The binder covers a largely helical surface of a polymerase nucleotidyl transferase domain-containing protein from Nitrososphaerota. Charged residues flank a hydrophobic center, with loops and a strand along one side.

Target: MLYSINKGGIIYDELRRIFMKYELLDEIIASKLPAAGNIRYALIYGSFAKGTEREGSDVDLLIVGDVDEEALLKSISEAQGRIGREINYILWSEKEFLDKVRKRIPLLNDISKTPVIMMIGDENEFKRTIKQKASREVPV

Starting minibinder, which meets this surface with two helices: HLSPEEERERRETLNIIIAILKIFLEEYKERLKQAEEELAKVPDPNSERGEKLKLKIGIDQRAIKFAKSLIEWNKEGLQ

Computed backbone of the complex, before any changes:
């Protein structure tokens, strides 16, 4: 007993780190990035948002809007430094987002079915848009 | 194709995750309540302090939604 790894303690620490990193990302993105443009949606997806993040795993970020990409890169760089993880981001205009929805790209299908962390924008509206605009064809 | 032992461990892990997430959920609910009470004490909610509290409230509200989403996700894994 005394020499066993505490599984509950390991899981607790992993989940605590995920939530602490989320809070830092939300503070930076929600408070700073809107000054760089008009953001329709900003969300975290992938293993981080599913709570399955592993030590050293990247953070996956999707931003939909009209934002200065140089300002975005500055905010991303700051966030990476504070959370100690690489952030992979995708920046789409609203037009590009709607085009990707119509094309039923696999990324959006996965996002519609899994947990996300919606930092800017309404999650229900976002997921409804993906499902409604994609309802007529199955691209794969 | 999990063995009986592997399935038991899988379910145990999911239950541990859910239990921890419920603890976090209650922590964020308490943080939210405290931030809302502090905001009510600020004479001008549009002051710098009022705006910081509104930001904290937003973060806590979204963290509550995140924790609830993860609880539901892991509960589906038990079905």
């Amino acid at each position: 007993m005394l020499y066993s790894i505490n599984k509950g303690g390991i899981i607790y620490d992993e989940l605590r780190r995920i939530f602490m990193k989320y809070e830092l990302l939300d503070e930076i993105i929600a408070s700073k990035l809107p000054a760089a443009g008009n953001i329709r949606y900003a969300l975290i997806y992938g293993s981080f948002a599913k709570g399955t993040e592993r030590e050293g795993s990247d953070v996956d970020l999707l931003i939909v809007g009209d934002v200065d990409e140089e300002a975005l890169l500055k905010s991303i760089s700051e966030a990476q430094g504070r959370i100690g993880r690489e952030i992979n981001y995708i920046l789409w205009s609203e037009k590009e987002f709607l085009d990707k929805v119509r094309k039923r790209i696999p990324l959006l299908n996965d996002i519609s079915k899994t947990p996300v962390i919606m930092m800017i924008g309404d999650e229900n509206e976002f997921k409804r848009t993906i499902k409604q605009k994609a309802s007529r064809e199955v691209p794969v | 194709h999990l063995s009986p032992e592997e399935e038991r461990e899988r379910r145990e892990t999911l239950n541990i995750i859910i239990a921890i997430l419920k603890i976090f959920l209650e922590e964020y609910k308490e943080r939210l309540k405290q931030a809302e009470e502090e905001l009510a004490k600020v004479p001008d909610p549009n002051s710098e302090r009022g705006e910081k509290l509104k930001l904290k409230i937003g973060i806590d509200q979204r963290a509550i939604k995140f924790a609830k989403s993860l609880i539901e996700w892991n509960k589906e894994g038990l079905q």

None of these binders has been made or tested, so all structures and binding effects are predictions. Each mutant is built from the parent, the best design so far, and compared with it. Edited residues always belong to the binder.

## Mutant 1: positions 13 and 20

Glutamine goes in place of Thr13, which hydrogen-bonds to target Lys7, and phenylalanine in place of Ile20, which rests against target Ile11, Tyr12 and Leu15. The predicted binding outlook is strongly negative. The mutant cannot be placed reliably on the target. The ring may crowd the target helix, but either edit could be responsible.

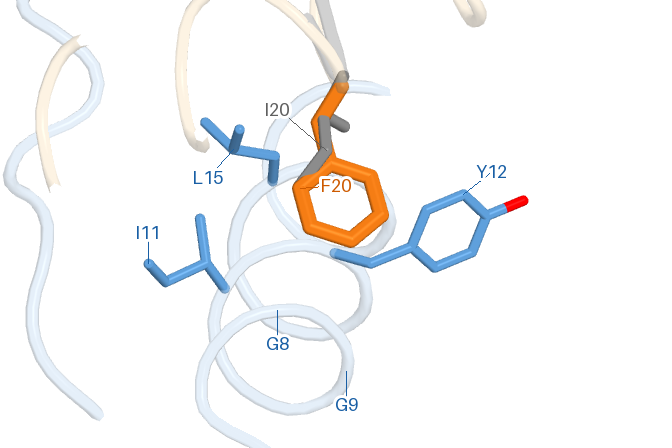
Phenylalanine (new, orange) in place of Ile20 (old, gray), overlaid on the parent's pose near target Ile11, Tyr12 and Leu15 (blue). Throughout, dashed lines are the polar contacts of just the one model drawn; some don't hold up in repeat predictions, and the text doesn't count them.

## Mutant 2: position 69

Isoleucine goes in place of Ser69, which grazes target Pro115. The model suggests that this leaves affinity lower than before. Isoleucine finds no lasting partner, and contacts elsewhere with target Lys7, Ala49 and Met119 are lost, perhaps because its bulk shifts the binder.

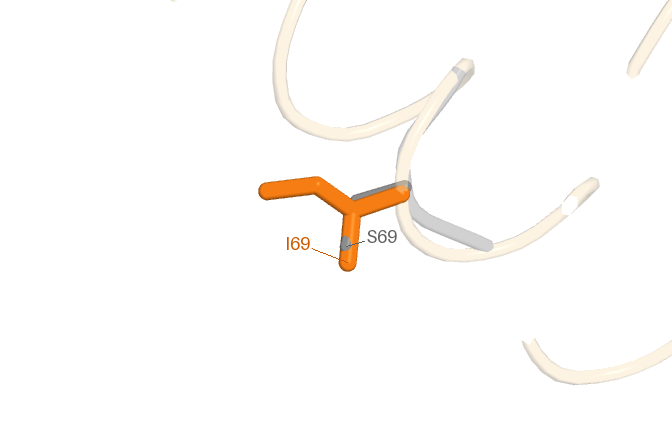
Isoleucine in place of Ser69, with the parent overlaid on the new pose and no target residue nearby.

## Mutant 3: positions 27 and 73

This mutant has leucine in place of Glu27, which pairs with target Arg16, and isoleucine in place of Trp73, which covers target Lys50, Thr114 and Pro115. The pair is predicted to be highly detrimental to binding. No dependable complex emerges, plausibly because a salt bridge and a broad ring disappear together.

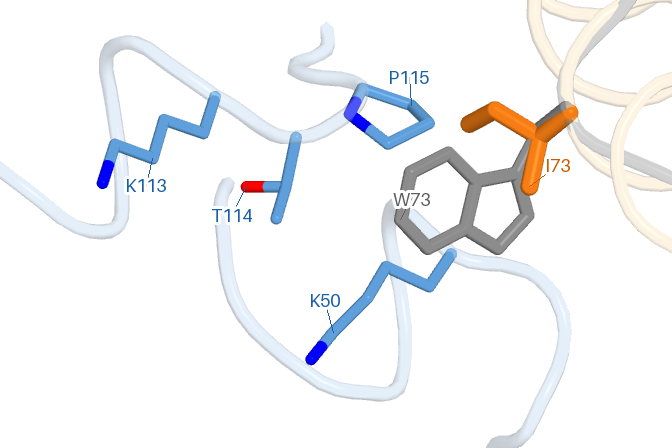
Isoleucine in place of Trp73, overlaid on the parent's pose near target Lys50, Thr114 and Pro115.

## Mutant 4: positions 27 and 67

Glutamine in place of Glu27 alters the partner of target Arg16, while glycine in place of Ala67 alters a contact with target Phe19. Relative to the parent, this makes a poorer predicted binder. The salt bridge becomes a hydrogen bond, and glycine hardly reaches Phe19. Lost charge or a more flexible helix could explain it.

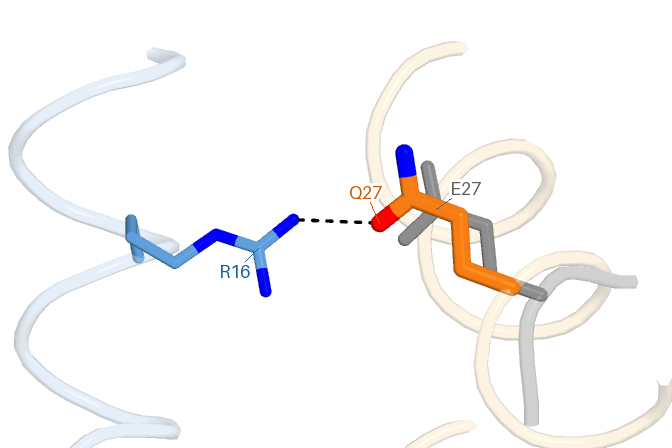
Glutamine in place of Glu27 beside target Arg16, with the parent overlaid on the new pose.

## Mutant 5: positions 9 and 66

Valine goes in place of Glu9, which pairs with target Lys7, and methionine in place of Phe66, which sits among target Ile18, Phe19, Ala49 and Ile117. The computed consequence for complex formation is a loss. The salt bridge is gone, and methionine reaches only target Phe19 and Tyr22, suggesting an underfilled pocket.

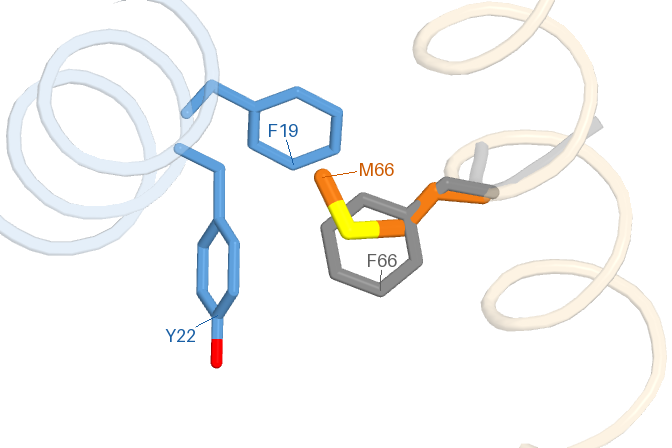
Methionine in place of Phe66 near target Phe19 and Tyr22, with the parent overlaid on the new pose.

## Mutant 6: positions 20 and 70

Arginine in place of Ile20 faces target Ile11, Tyr12 and Leu15. Serine goes in place of Leu70, which touches target Phe19, Lys50, Gly51 and Pro115. Their expected effect is to reduce binding sharply. No reliable arrangement is found, probably because both put polar groups on hydrophobic surface.

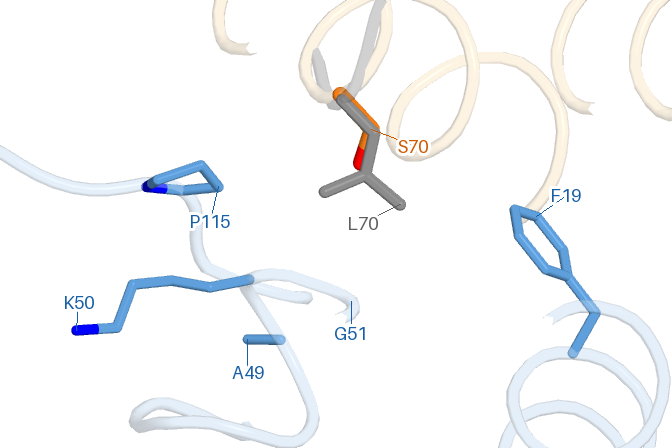
Serine in place of Leu70, overlaid on the parent's pose near target Phe19, Lys50 and Pro115.

## Mutant 7: positions 59 and 73

Serine goes in place of Ile59, which lies against target Glu23, Asp26 and Glu27, and tyrosine in place of Trp73, over the target's loops. The predicted outlook for binding is positive, and this becomes the parent. Ser59 hydrogen-bonds to target Asp26 and makes a backbone hydrogen bond with target Tyr22, while Tyr73 keeps a ring against target Lys50 and Pro115. Neither edit can be credited alone.

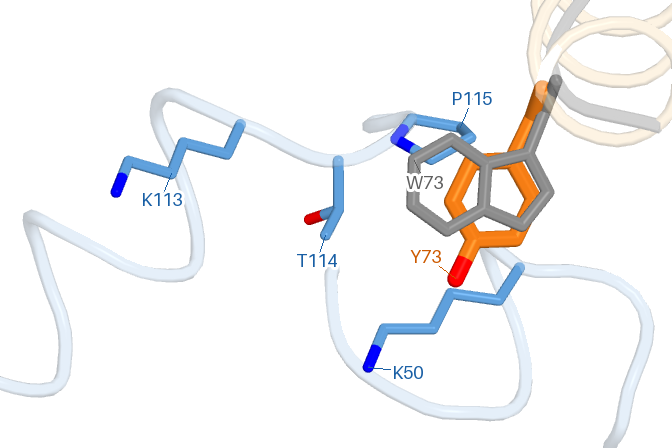
Tyrosine in place of Trp73 near target Lys50, Thr114 and Pro115.

## Mutant 8: position 9

Aspartate goes in place of Glu9, the partner of target Lys7. The model leaves affinity about where it was, and the parent stays. The salt bridge survives, so either length of acid seems to reach.

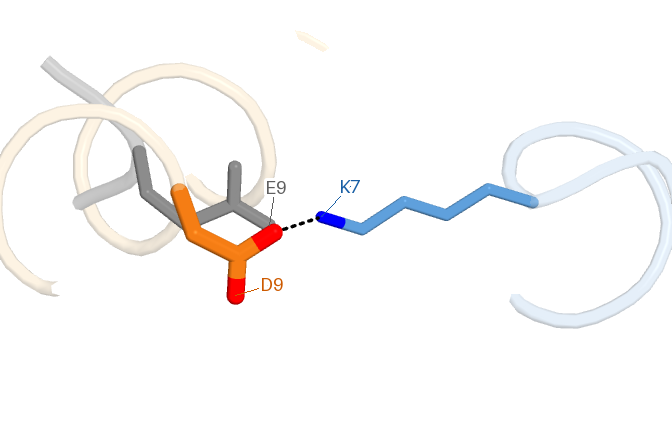
Aspartate in place of Glu9 beside target Lys7.

## Mutant 9: position 73

Phenylalanine goes in place of Tyr73, which meets target Lys50 and Pro115. Removing the hydroxyl is predicted to harm binding. The ring keeps only Pro115, and binder Glu9 loses its distant salt bridge. A polar group, which tryptophan also has, may help seat the ring beside Lys50.

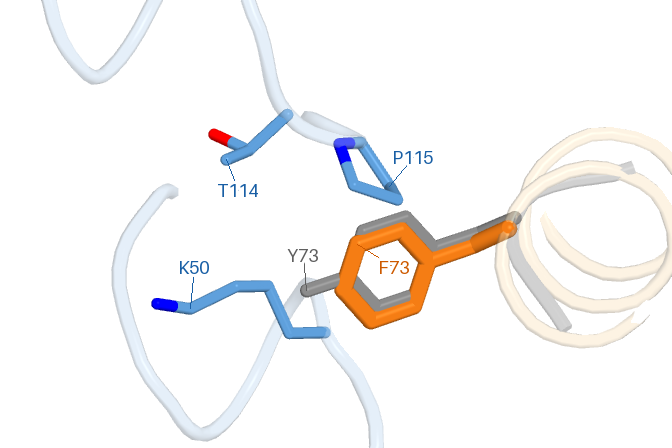
Phenylalanine in place of Tyr73 near target Lys50, Thr114 and Pro115.

## Mutant 10: positions 62 and 70

Tyrosine goes in place of Arg62, which pairs with target Asp26 and touches Met119, and phenylalanine in place of Leu70, against target Phe19, Lys50 and Pro115. Compared with the parent, the modelled binder is much poorer. Its placement is uncertain; a missing salt bridge and crowding at position 70 are both plausible causes.

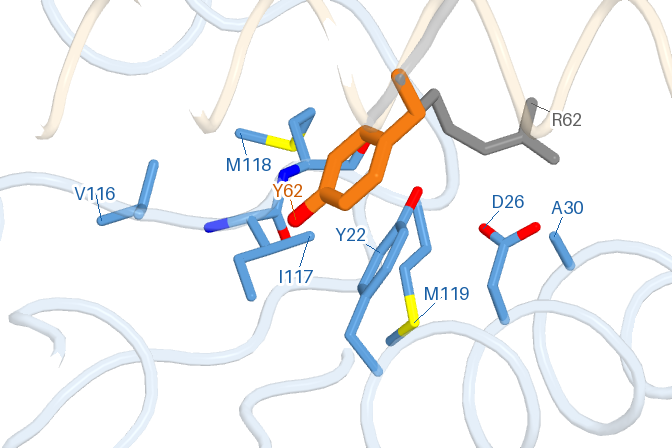
Tyrosine in place of Arg62, overlaid on the parent's pose near target Asp26 and Met119.

## Mutant 11: position 69

Phenylalanine goes in place of Ser69, which brushes target Pro115 and Val116. For complex formation, the prediction is a large loss. The ring only skims target Val116 and Glu123, while contacts elsewhere with target Lys7 and Lys50 drop away. As with isoleucine, bulk here seems to unsettle the interface.

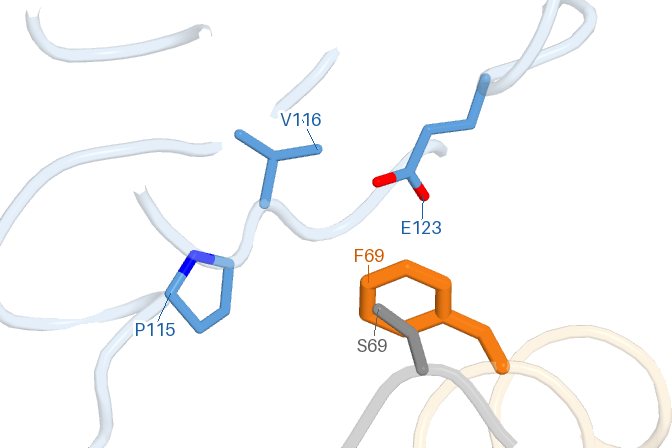
Phenylalanine in place of Ser69 near target Pro115, Val116 and Glu123.

## Mutant 12: positions 62 and 73

This mutant has phenylalanine in place of Arg62, the partner of target Asp26, and methionine in place of Tyr73, beside target Lys50 and Pro115. Together they are expected to reduce binding greatly. No trustworthy complex results, consistent with a need for the charge, the ring at 73, or both.

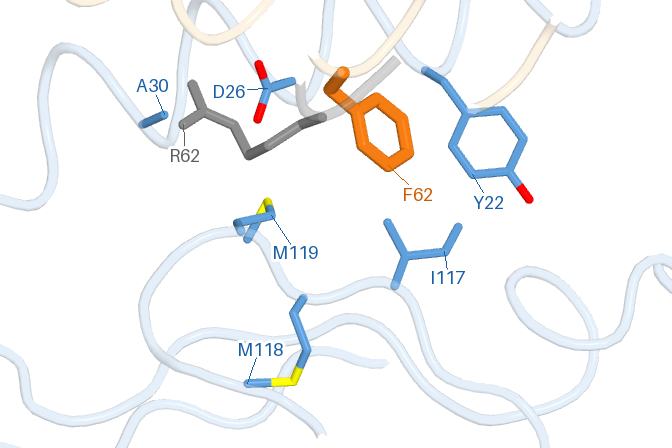
Phenylalanine in place of Arg62 near target Asp26 and Met119.

## Mutant 13: positions 66 and 69

Leucine goes in place of Phe66, among target Ile18, Phe19, Tyr22, Ala49 and Ile117, and aspartate in place of Ser69, near target Pro115 and Val116. The computed binding outlook is strongly negative. Leucine keeps only Phe19 and Tyr22, aspartate has no stable partner, and contacts with target Lys50 and Met119 vanish. Like methionine, leucine may leave the pocket underfilled, though aspartate could share the blame.

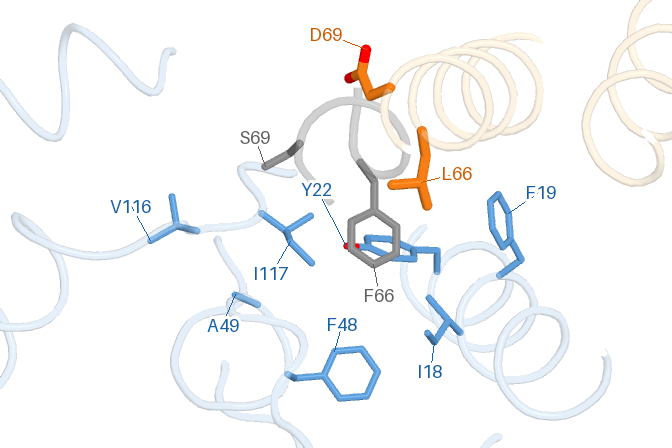
Leucine in place of Phe66 and aspartate in place of Ser69, near target Phe19, Tyr22 and Val116.

## Mutant 14: positions 21 and 59

Tyrosine goes in place of Leu21, against target Leu15 and Phe19, and isoleucine returns in place of Ser59, which bonds to target Tyr22 and Asp26. The model suggests higher affinity, and this becomes the parent. Tyr21 keeps leucine's partners, and binder Ile17 gains target Leu15. Ile59 retains the backbone bond and lies along target Tyr22, Glu23, Asp26 and Glu27. Broader packing may explain the gain, and serine appears dispensable.

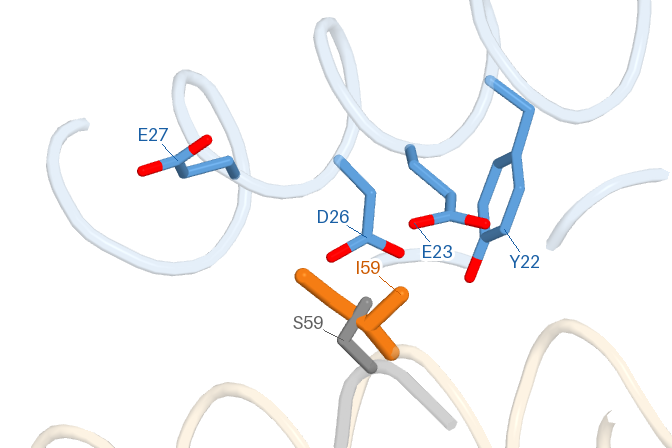
Isoleucine in place of Ser59 near target Tyr22, Glu23, Asp26 and Glu27.

## Mutant 15: positions 16 and 73

Valine goes in place of Ile16, which touches target Ile11, and aspartate in place of Tyr73, against target Lys50 and Pro115. These edits are predicted to be severely detrimental to binding. The mutant has no reliable placement, suggesting that a small acid cannot replace the ring even near a lysine, although valine may contribute.

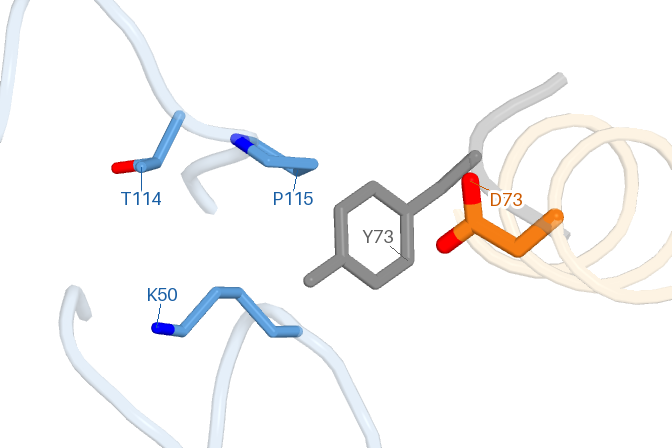
Aspartate in place of Tyr73 near target Lys50, Thr114 and Pro115.

## Mutant 16: positions 17 and 70

Tyrosine goes in place of Ile17, against target Leu15, and histidine in place of Leu70, against target Phe19, Lys50 and Pro115. The result is a poorer predicted binder than the parent. Tyr17 adds target Ile11, and His70 hydrogen-bonds to the backbone of target Ala49 but leaves Phe19. Other contacts with target Phe19, Ser31 and Lys50 also go, perhaps outweighing the gains.

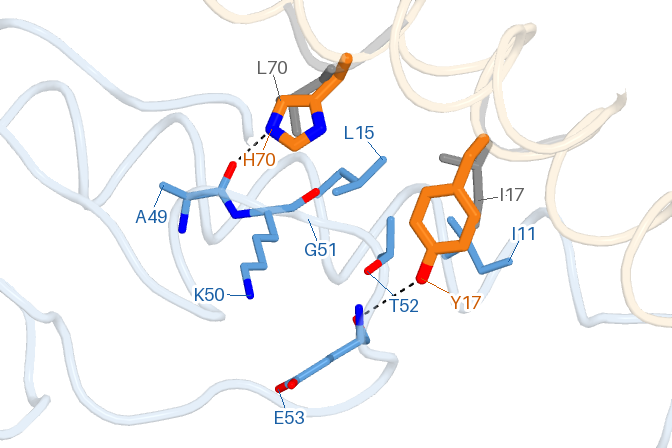
Histidine in place of Leu70 and tyrosine in place of Ile17, near target Ile11, Leu15, Ala49 and Lys50.

## Mutant 17: position 66

Tryptophan goes in place of Phe66, among target Ile18, Phe19, Ala49 and Ile117. The computed consequence for complex formation is a gain, and this becomes the parent. Tryptophan keeps those partners, adds target Tyr22 and Phe48, and hydrogen-bonds to the Ala49 backbone. Filling the pocket and satisfying a polar group probably outweigh binder Tyr73 losing target Lys50.

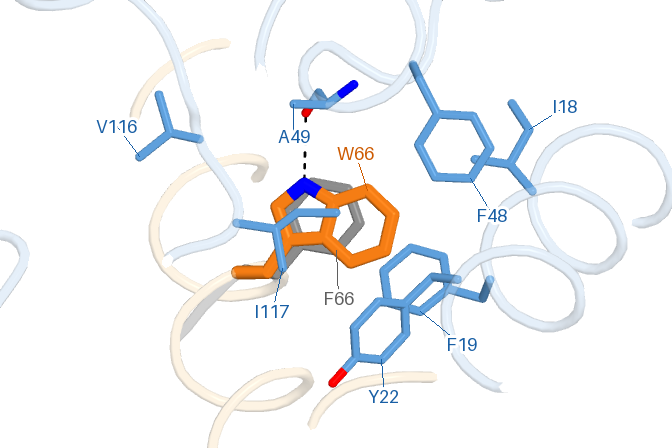
Tryptophan in place of Phe66 among target Ile18, Phe19, Tyr22, Phe48, Ala49 and Ile117.

## Mutant 18: positions 16 and 58

Leucine goes in place of Ile16, now just brushing target Gly8 and Ile11, and glutamine in place of Gly58, which has no lasting contact. The edits do essentially nothing to predicted binding, so the parent stays. Leu16 meets Gly8, Gln58 remains unengaged, and binder Arg62 gains a hydrogen bond to the backbone of target Met119, apparently with little net benefit.

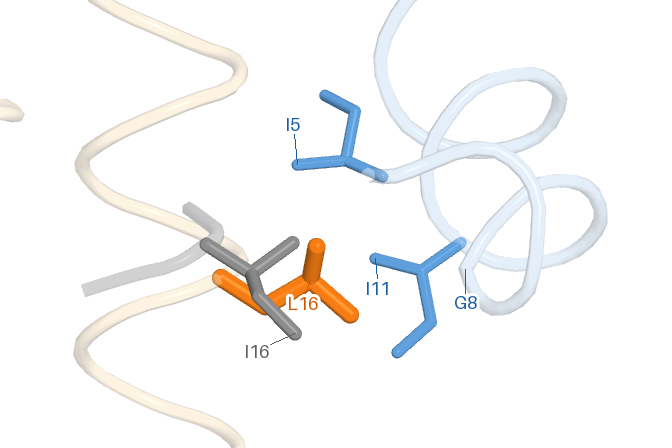
Leucine in place of Ile16 near target Ile5, Gly8 and Ile11.

## The resulting design

The best design is mutant 17, predicted to bind far better than the start. It carries tyrosine in place of Leu21, tryptophan in place of Phe66 and tyrosine in place of Trp73.

Final sequence: HLSPEEERERRETLNIIIAIYKIFLEEYKERLKQAEEELAKVPDPNSERGEKLKLKIGIDQRAIKWAKSLIEYNKEGLQ

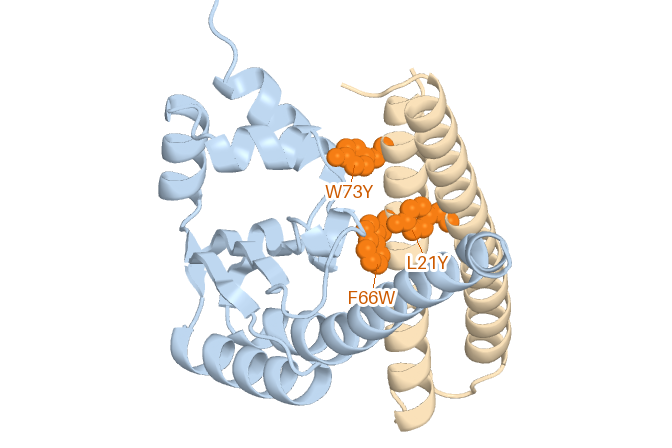
The final complex, with the target pale blue, the binder pale orange and side chains changed from the start as orange spheres.

## What this target wants

The predictions favor a hydrophobic center over target Leu15 and Phe19, supplied by binder Ile20, Tyr21, Phe24, Tyr28, Ala67 and Leu70. Single edits give the clearest preferences: tryptophan at binder position 66, filling the pocket beside target Ala49, and tyrosine over phenylalanine at 73, against target Pro115. Around this center, the favored design matches charges, pairing binder Glu27, Arg31 and Arg62 with target Arg16, Glu23 and Asp26, respectively.

The predictions argue against bulk at binder position 69, where serine beats everything tried. On the weaker evidence of paired edits, they also discourage removing the charge at 27 or 62, using nonaromatic residues at 66 or 73, and putting polar or aromatic side chains in place of Ile20 or Leu70.